Variants of a nanobody against a polymerase nucleotidyl transferase domain-containing protein

Target, a polymerase nucleotidyl transferase domain-containing protein from Bacteroidota: MSKRMKNNNQIIEIIKNTAQEYLPDAEVLLFGSHARNEASTESDYDILLITKTKLSPKEKLPIRTKIRKSLLLIGIRSDILIQSKSEVDKKKKLPGHIVRKILREAILL

Starting nanobody (sequential numbering, not an antibody scheme): QLQLVESGGGLVQAGGSMRLSCAASRNVKDLVVGWHRQAPGKQRELVAKIFFGADGYADSVKGRFTISRDNTKNTVYLQMNSLKVEDTAVYYCAARQVGEGDAYWGQGTQVTVSS

Modelled complex:
């Protein structure tokens, strides 16, 4: 415990707080190489934000951009996916859809 | 409108295992469901949560506890392994909608870990 890097837990908390600053009602999920403990020092943090209500692509774009830029300013590279609860429920039933793959490995922050 | 009933608590020796169950009165597949615990004289803390099959854990229980869900039985489980005296608490099940702060709470089940 005392030998674990506080920075990793700190990074995850920063990601959660930053995402919720722009989407306060979202649940934040980590997926990809960081969730699998396979990340290199240059790996992006892959983030899925699940919102209560559906957002249009025009609404999602500026939010993703703001979150990515805010994290980048403090040295955190990220890829952001935004889906509503209803979109996730529908897409997780589709064979081969990326959302199904994400949910199998995701960590709920 | 949602009732949650915890079961499975009791007395267990340190190093032992125990599984808690949270039976919901209806389907909770689209809710954030979590286990919280409150030790005597301490504030209630989140232990584990699950949403669409993704899970998350408090640092104090990672690697020892596993949350899971059986939607056909409207039940959420907490498998607790390698139990420690400091895991002694009343364990509560809670369920909430995405984006809502308010949750439905069970009445709790006592877990006591003896050395």
């Amino acid at each position: 415990m005392s030998k674990r890097m506080k920075n990793n837990n700190q990074i995850i908390e920063i990601i959660k707080n930053t995402a919720q600053e722009y989407l306060p009602d979202a649940e934040v999920l980590l997926f990809g190489s960081h969730a699998r403990n396979e990340a290199s020092t240059e790996s992006d943090y892959d983030i899925l934000l699940i919102t209560k209500t559906k957002l249009s692509p025009k609404e999602k774009l500026p939010i993703r951009t703001k979150i990515r830029k805010s994290l980048l300013l403090i040295g955190i590279r990220s890829d952001i996916l935004i889906q509503s609860k209803s979109e996730v429920d529908k897409k997780k039933k589709l064979p081969g859809h990326i959302v199904r793959k994400i949910l199998r490995e995701a960590i709920l922050l | 409108q949602l009732q949650l009933v915890e079961s499975g608590g009791g007395l267990v020796q340190a190093g032992g295992s125990m599984r808690l169950s949270c039976a919901a009165s209806r389907n909770v597949k689209d809710l954030v469901v979590g286990w919280h615990r409150q030790a005597p004289g301490k504030q209630r803390e989140l232990v584990a949560k699950i949403f669409f099959g993704a899970d998350g854990y408090a640092d104090s229980v990672k690697g020892r506890f596993t949350i899971s869900r059986d939607n056909t039985k409207n039940t959420v489980y907490l498998q607790m392994n390698s139990l420690k005296v400091e895991d002694t608490a009343v364990y509560y099940c809670a369920a909430r909608q995405v984006g809502e702060g308010d949750a439905y709470w069970g009445q709790g089940t006592q877990v006591t870990v003896s050395s």

All structures and shifts in binding described here are computed, and none has been checked by experiment.

1. What does p.Asp55Thr do in the binder's CDR2? Prediction: The variant ranks far higher and becomes the parent sequence. Both residues make the same backbone hydrogen bond with target Leu108, so that contact does not explain the gain. Shedding a charge beside a leucine may help. Elsewhere, binder Asp30 gains a salt bridge with target Lys85 and escapes the like charge of target Asp89.

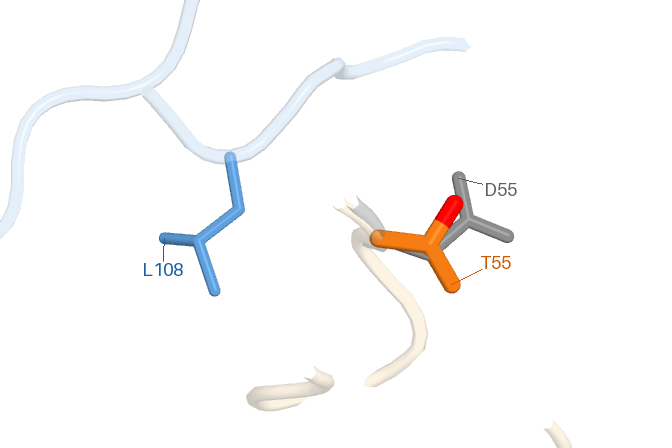
The p.Asp55Thr site with target Leu108, showing the old side chain in gray, the new in orange and the target in blue. Only one of the repeated predictions is pictured each time, with dashes for its possible hydrogen bonds; a bond that most other predictions lack is treated as absent in the text.

2. How does p.Ala54Gly/p.Val98Ile, spanning CDR2 and CDR3, fare? Prediction: It ranks far lower and is dropped. In the parent sequence, Ala54 rests against target Leu29 and Ala106, and Val98 against target Glu27, Thr51, Lys52 and Lys85. The variant cannot be placed reliably on the target, and neither mutation can be blamed alone.

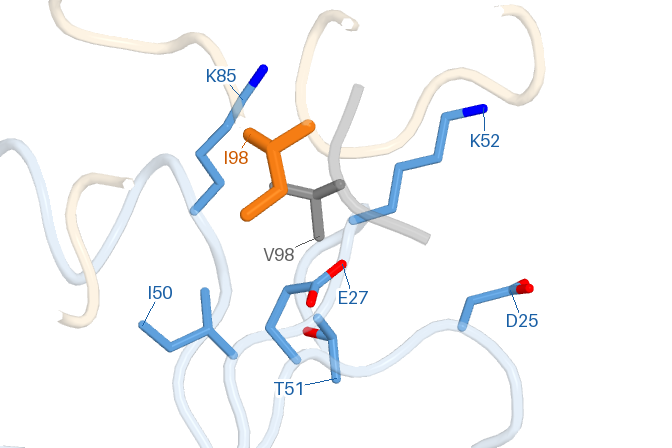
The p.Val98Ile site, laid onto the parent's pose, with target Asp25, Glu27, Ile50, Thr51, Lys52 and Lys85.

3. What happens when p.Phe52Thr puts a small polar residue in CDR2? Prediction: The mutation is expected to destabilize the complex, so Phe52 stays. Its ring lies against target Lys85, Val88, Asp89, Lys92 and Leu103, whereas threonine only grazes this largely helical patch. The site probably needs a larger side chain to cover it.

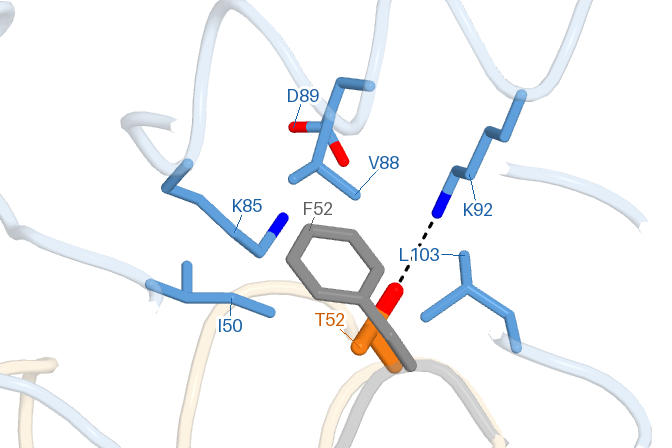
The p.Phe52Thr site with target Ile50, Lys85, Val88, Asp89, Lys92 and Leu103.

4. And if two neighbors change together, in p.Phe51Leu/p.Phe52Tyr? Prediction: This variant ranks higher, and both mutations are carried forward. Leu51 keeps target Glu27 and Leu108 but gives up target Ile50, which Tyr52 picks up. Tyr52 also loses its packing against target Lys85 and adds a hydrogen bond to target Asp89. A ring with a hydroxyl plausibly suits a nonpolar patch with a charged rim, though the two contributions cannot be separated.

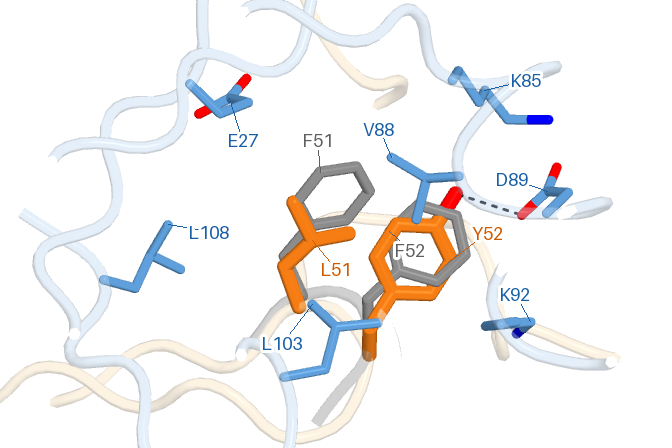
The p.Phe51Leu/p.Phe52Tyr sites with target Glu27, Lys85, Val88, Asp89, Lys92, Leu103 and Leu108.

5. Where does p.Leu51Val/p.Gly56Asn land? Prediction: It ranks far lower than the parent sequence, which stands. Val51 still meets target Leu108 but no longer reaches target Glu27. Asn56 presses against target Leu108 and hydrogen bonds to its backbone, where glycine hardly made contact. Shortening one side chain or crowding the other site may outweigh the added bond.

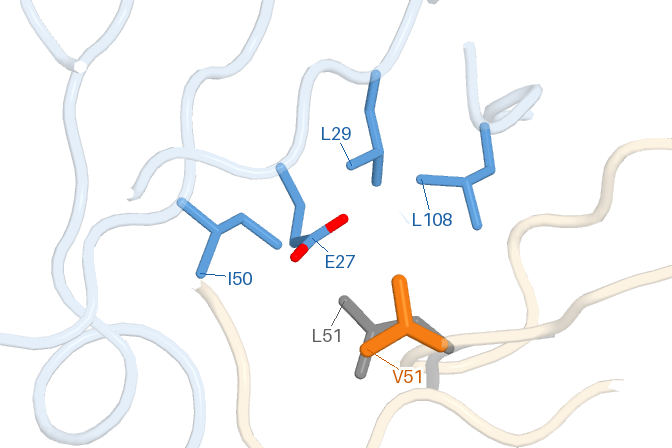
The p.Leu51Val site with target Glu27, Leu29, Ile50 and Leu108.

6. What should we expect of p.Tyr52Arg/p.Val98Trp? Prediction: The pair is predicted to destabilize the complex greatly and is set aside. No dependable pose emerges. In the parent sequence, Tyr52 sits by target Lys92, which might repel arginine, and Val98 fits against target Glu27, Ile50 and Lys85, where tryptophan might lack room.

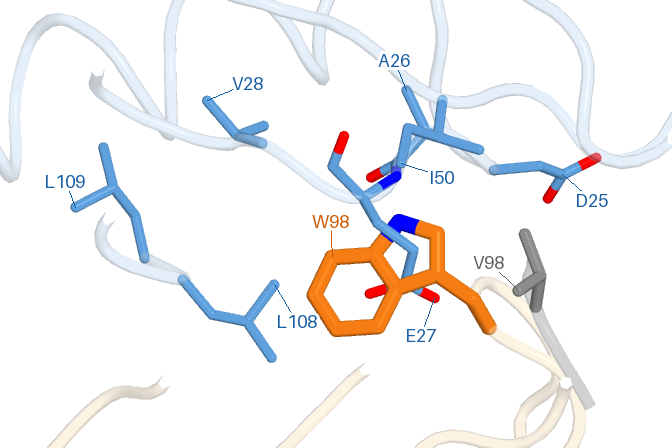
The p.Val98Trp site, laid onto the parent's pose, with target Asp25, Ala26, Glu27, Val28, Ile50, Leu108 and Leu109.

7. What does p.Ala54Gly do on its own? Prediction: The variant ranks lower, and alanine is retained. Packing against target Leu29 and Ala106 fades to glancing contact, although binder Thr55 gains a backbone hydrogen bond with target Ala106. The alanine methyl probably fills a small nonpolar space, and glycine may also loosen the loop.

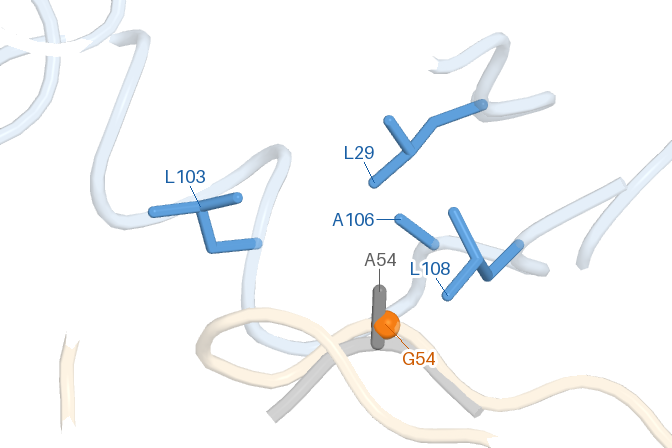
The p.Ala54Gly site with target Leu29, Leu103, Ala106 and Leu108.

8. How does the complex respond to p.Ile50Leu/p.Gly53Ala in CDR2? Prediction: The ranking hardly moves, and the parent sequence is kept. Binder position 50 only brushes target Leu108 either way, while Ala53 skims target Leu103, as glycine did, and also target Arg104. Binder Asp30 loses its contacts with target Lys85 at no evident net cost.

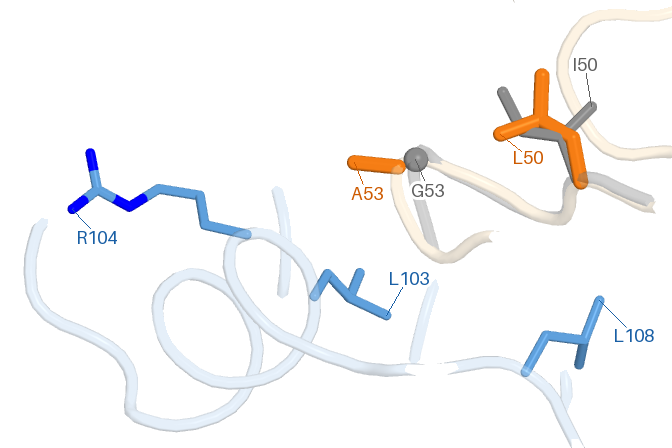
The p.Ile50Leu/p.Gly53Ala sites with target Leu103, Arg104 and Leu108.

9. What about p.Val98Gln/p.Gly99Tyr in CDR3? Prediction: Ranking far lower, it is not adopted. Gln98 leaves valine's seat against target Glu27, Ile50 and Lys85 for target Asp25. Tyr99 keeps the backbone hydrogen bond to target Glu27 and spreads over target Lys16, Gln20, Asp25 and Glu27, while binder Asp30 loses its salt bridge. The new contacts may come at the price of a displaced loop.

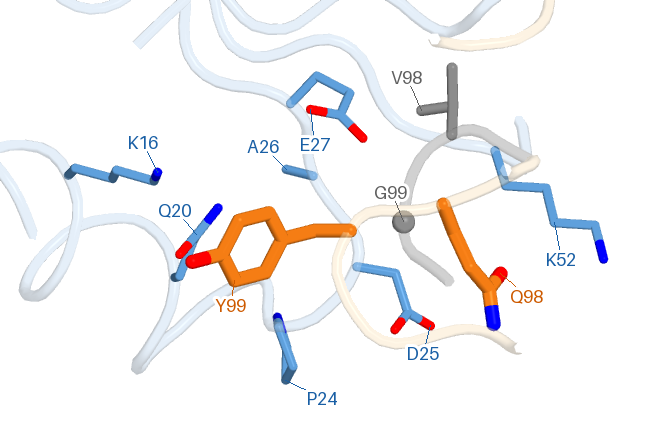
The p.Val98Gln/p.Gly99Tyr sites, with the parent laid onto the new pose, beside target Lys16, Gln20, Asp25, Glu27 and Lys52.

10. What follows from two nonpolar substitutions in CDR2, p.Lys49Val/p.Thr55Phe? Prediction: They are expected to destabilize the complex severely, and neither is kept. Binder Lys49, although near the like charge of target Lys16, lies along target Leu108 and hydrogen bonds to the backbone of target Leu109. Valine's side chain cannot make that bond, and phenylalanine might disturb the backbone pairing with target Leu108. Without a trustworthy pose, both ideas remain conjecture.

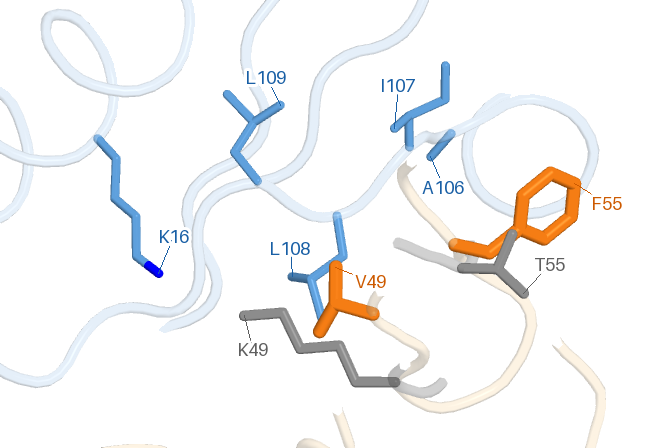
The p.Lys49Val/p.Thr55Phe sites with target Lys16, Ala106, Ile107, Leu108 and Leu109.

11. What is the effect of adding a side chain with p.Gly56Leu? Prediction: The variant ranks far lower, so glycine remains. Glycine grazes target Leu108, and leucine merely adds a light touch on target Ile107, which explains little. Since the variant carrying Asn56 also falls, the loop may need a backbone shape that glycine adopts most easily.

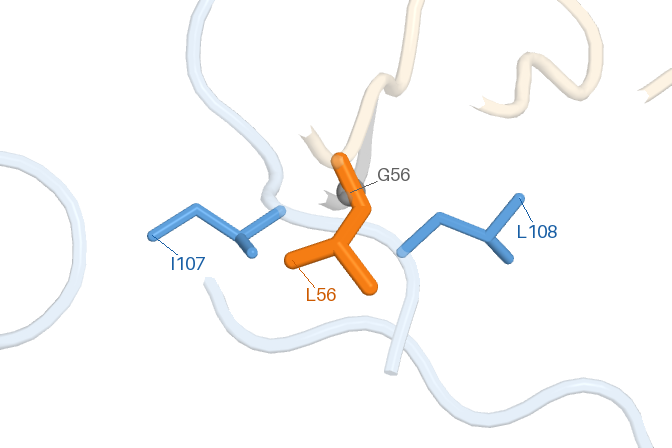
The p.Gly56Leu site with target Ile107 and Leu108.

12. How does the binder fare one carbon shorter, with p.Ile50Val? Prediction: It ranks about level with the parent sequence, which is retained. Both side chains make only marginal contact with target Leu108. Together with the leucine in variant 8, this suggests that the position accepts several aliphatic residues.

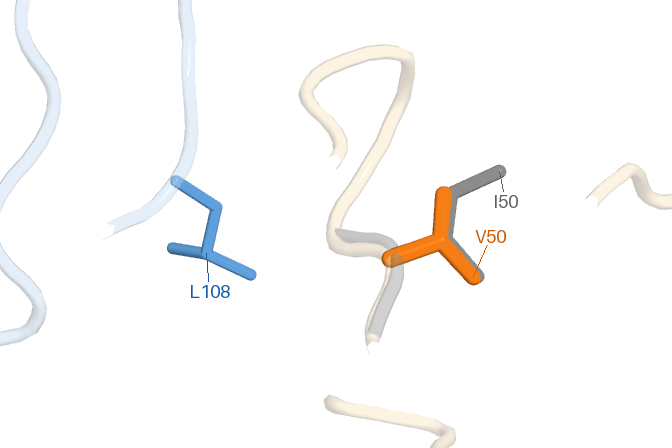
The p.Ile50Val site with target Leu108.

13. What does a negative charge in CDR3 bring, through p.Gln97Glu? Prediction: Modelled stability is essentially unchanged, and Gln97 stays. Either residue lies at the fringe of target Glu27 and Lys85, perhaps too loosely engaged for the charge to matter.

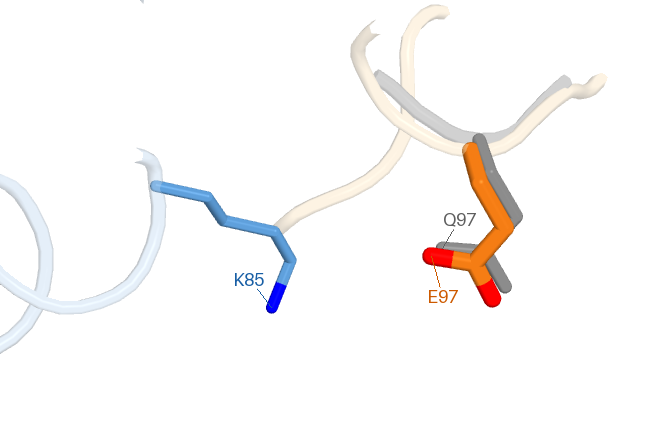
The p.Gln97Glu site with target Lys85.

14. And exchanging one acid for another, with p.Glu100Asp? Prediction: The two rank about equally, so the parent sequence continues. Aspartate loses glutamate's packing against target Lys52 but preserves the salt bridge, suggesting that side-chain length matters little here.

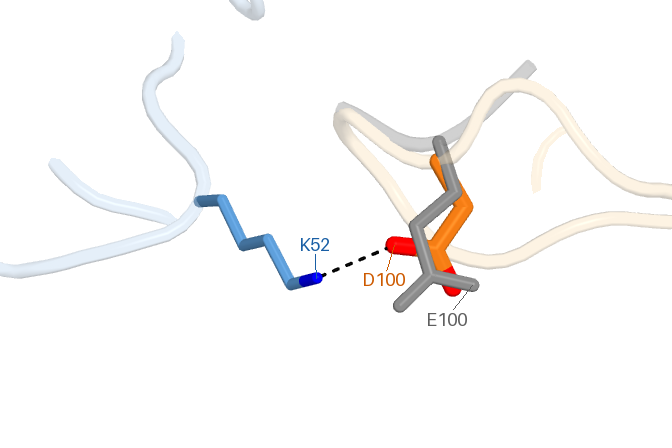
The p.Glu100Asp site with target Lys52.

15. What comes of reversing a charge in CDR1 with p.Lys29Glu? Prediction: The mutation is predicted to stabilize the complex and joins the parent sequence. Lysine has no steady partner, whereas glutamate forms a salt bridge with target Lys92. An acid probably complements this lysine-rich stretch of the target. Binder Ala54 also gains contact with target Leu108.

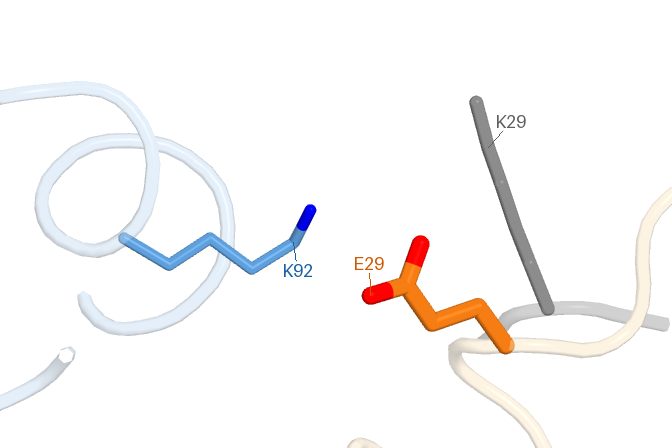
The p.Lys29Glu site with target Lys92.

16. How does p.Asp30Trp/p.Thr55Leu compare? Prediction: It ranks far lower and is discarded. Trp30 trades the salt bridge with target Lys85 for packing against target Asp89 and Lys92, while Leu55 keeps the backbone bond with target Leu108. Variant 8 loses the same bridge without falling, so added bulk at either position may be the greater problem.

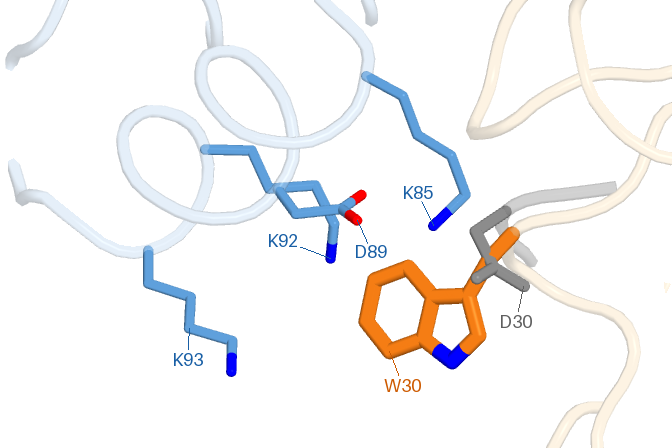
The p.Asp30Trp site with target Lys85, Asp89, Lys92 and Lys93.

17. What does p.Val98Ile do by itself? Prediction: The ranking holds roughly steady, and valine is kept. Isoleucine meets the same target residues, Glu27, Ile50 and Lys85. This hints that the steep fall of variant 2 owes more to Gly54 or to the combination, although the parent sequence has since changed.

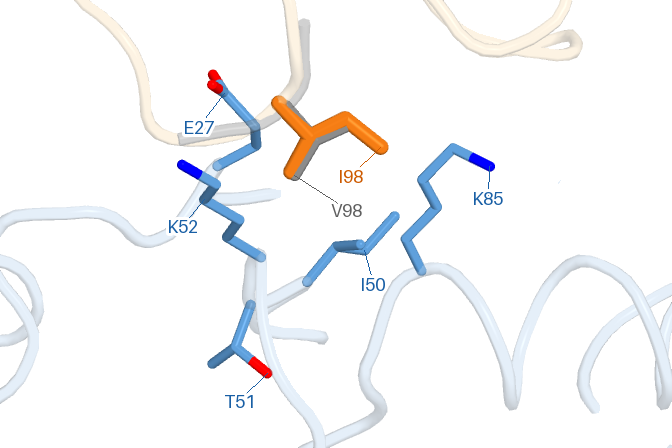
The p.Val98Ile site with target Glu27, Ile50, Thr51, Lys52 and Lys85.

18. What happens when p.Ala54Tyr adds a ring to CDR2? Prediction: It is expected to destabilize the complex markedly, and Ala54 stays. Tyrosine keeps target Leu29 and Ala106, reaches target Ile50, Ile102 and Leu103, and hydrogen bonds to the backbone of target Val99. However, binder Tyr52 loses target Ile50 and Leu103, and binder Leu51 loses target Leu108. The new ring appears to win its contacts by displacing its neighbors.

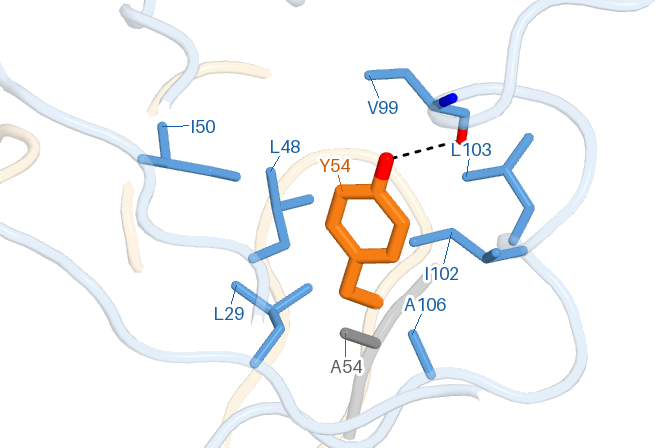
The p.Ala54Tyr site with target Leu29, Leu48, Ile50, Val99, Ile102, Leu103 and Ala106.

The best design overall is variant 15, which carries p.Lys29Glu/p.Phe51Leu/p.Phe52Tyr/p.Asp55Thr. It ranks far higher than the start, and its interface is modelled with confidence.

Its sequence: QLQLVESGGGLVQAGGSMRLSCAASRNVEDLVVGWHRQAPGKQRELVAKILYGATGYADSVKGRFTISRDNTKNTVYLQMNSLKVEDTAVYYCAARQVGEGDAYWGQGTQVTVSS

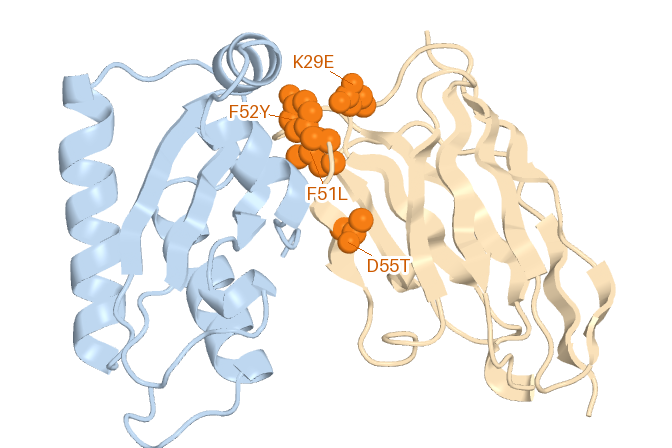
The whole final complex, with the target in pale blue, the binder in pale orange and side chains that differ from the start as orange spheres.

What, then, does this target want from a binder? The predictions favor a closely fitted CDR2. They prefer an aromatic residue at 52 against target Val88, Lys92 and Leu103, best seen as tyrosine paired with Leu51, and alanine at 54 against target Leu29 and Ala106. Threonine is favored over aspartate at 55, where the backbone pairs with target Leu108, and glycine at 56. Binder Lys49 holds the backbone of target Leu109, though it is never varied alone.

Around this core, the favored design matches charges: binder Glu29, Asp30 and Glu100 meet target Lys92, Lys85 and Lys52, respectively, and binder Arg96, never varied, meets target Glu27. Valine or isoleucine suits binder position 98, and conservative changes at 50, 97 and 100 make little difference.

The predictions disfavor shrinking binder residue 52 or 54 and enlarging 54 or 56. Bulky residues at 30, 55, 98 and 99 also deserve caution, although that evidence comes only from paired mutations. Extra contacts are not expected to help when they cost neighboring residues their fit.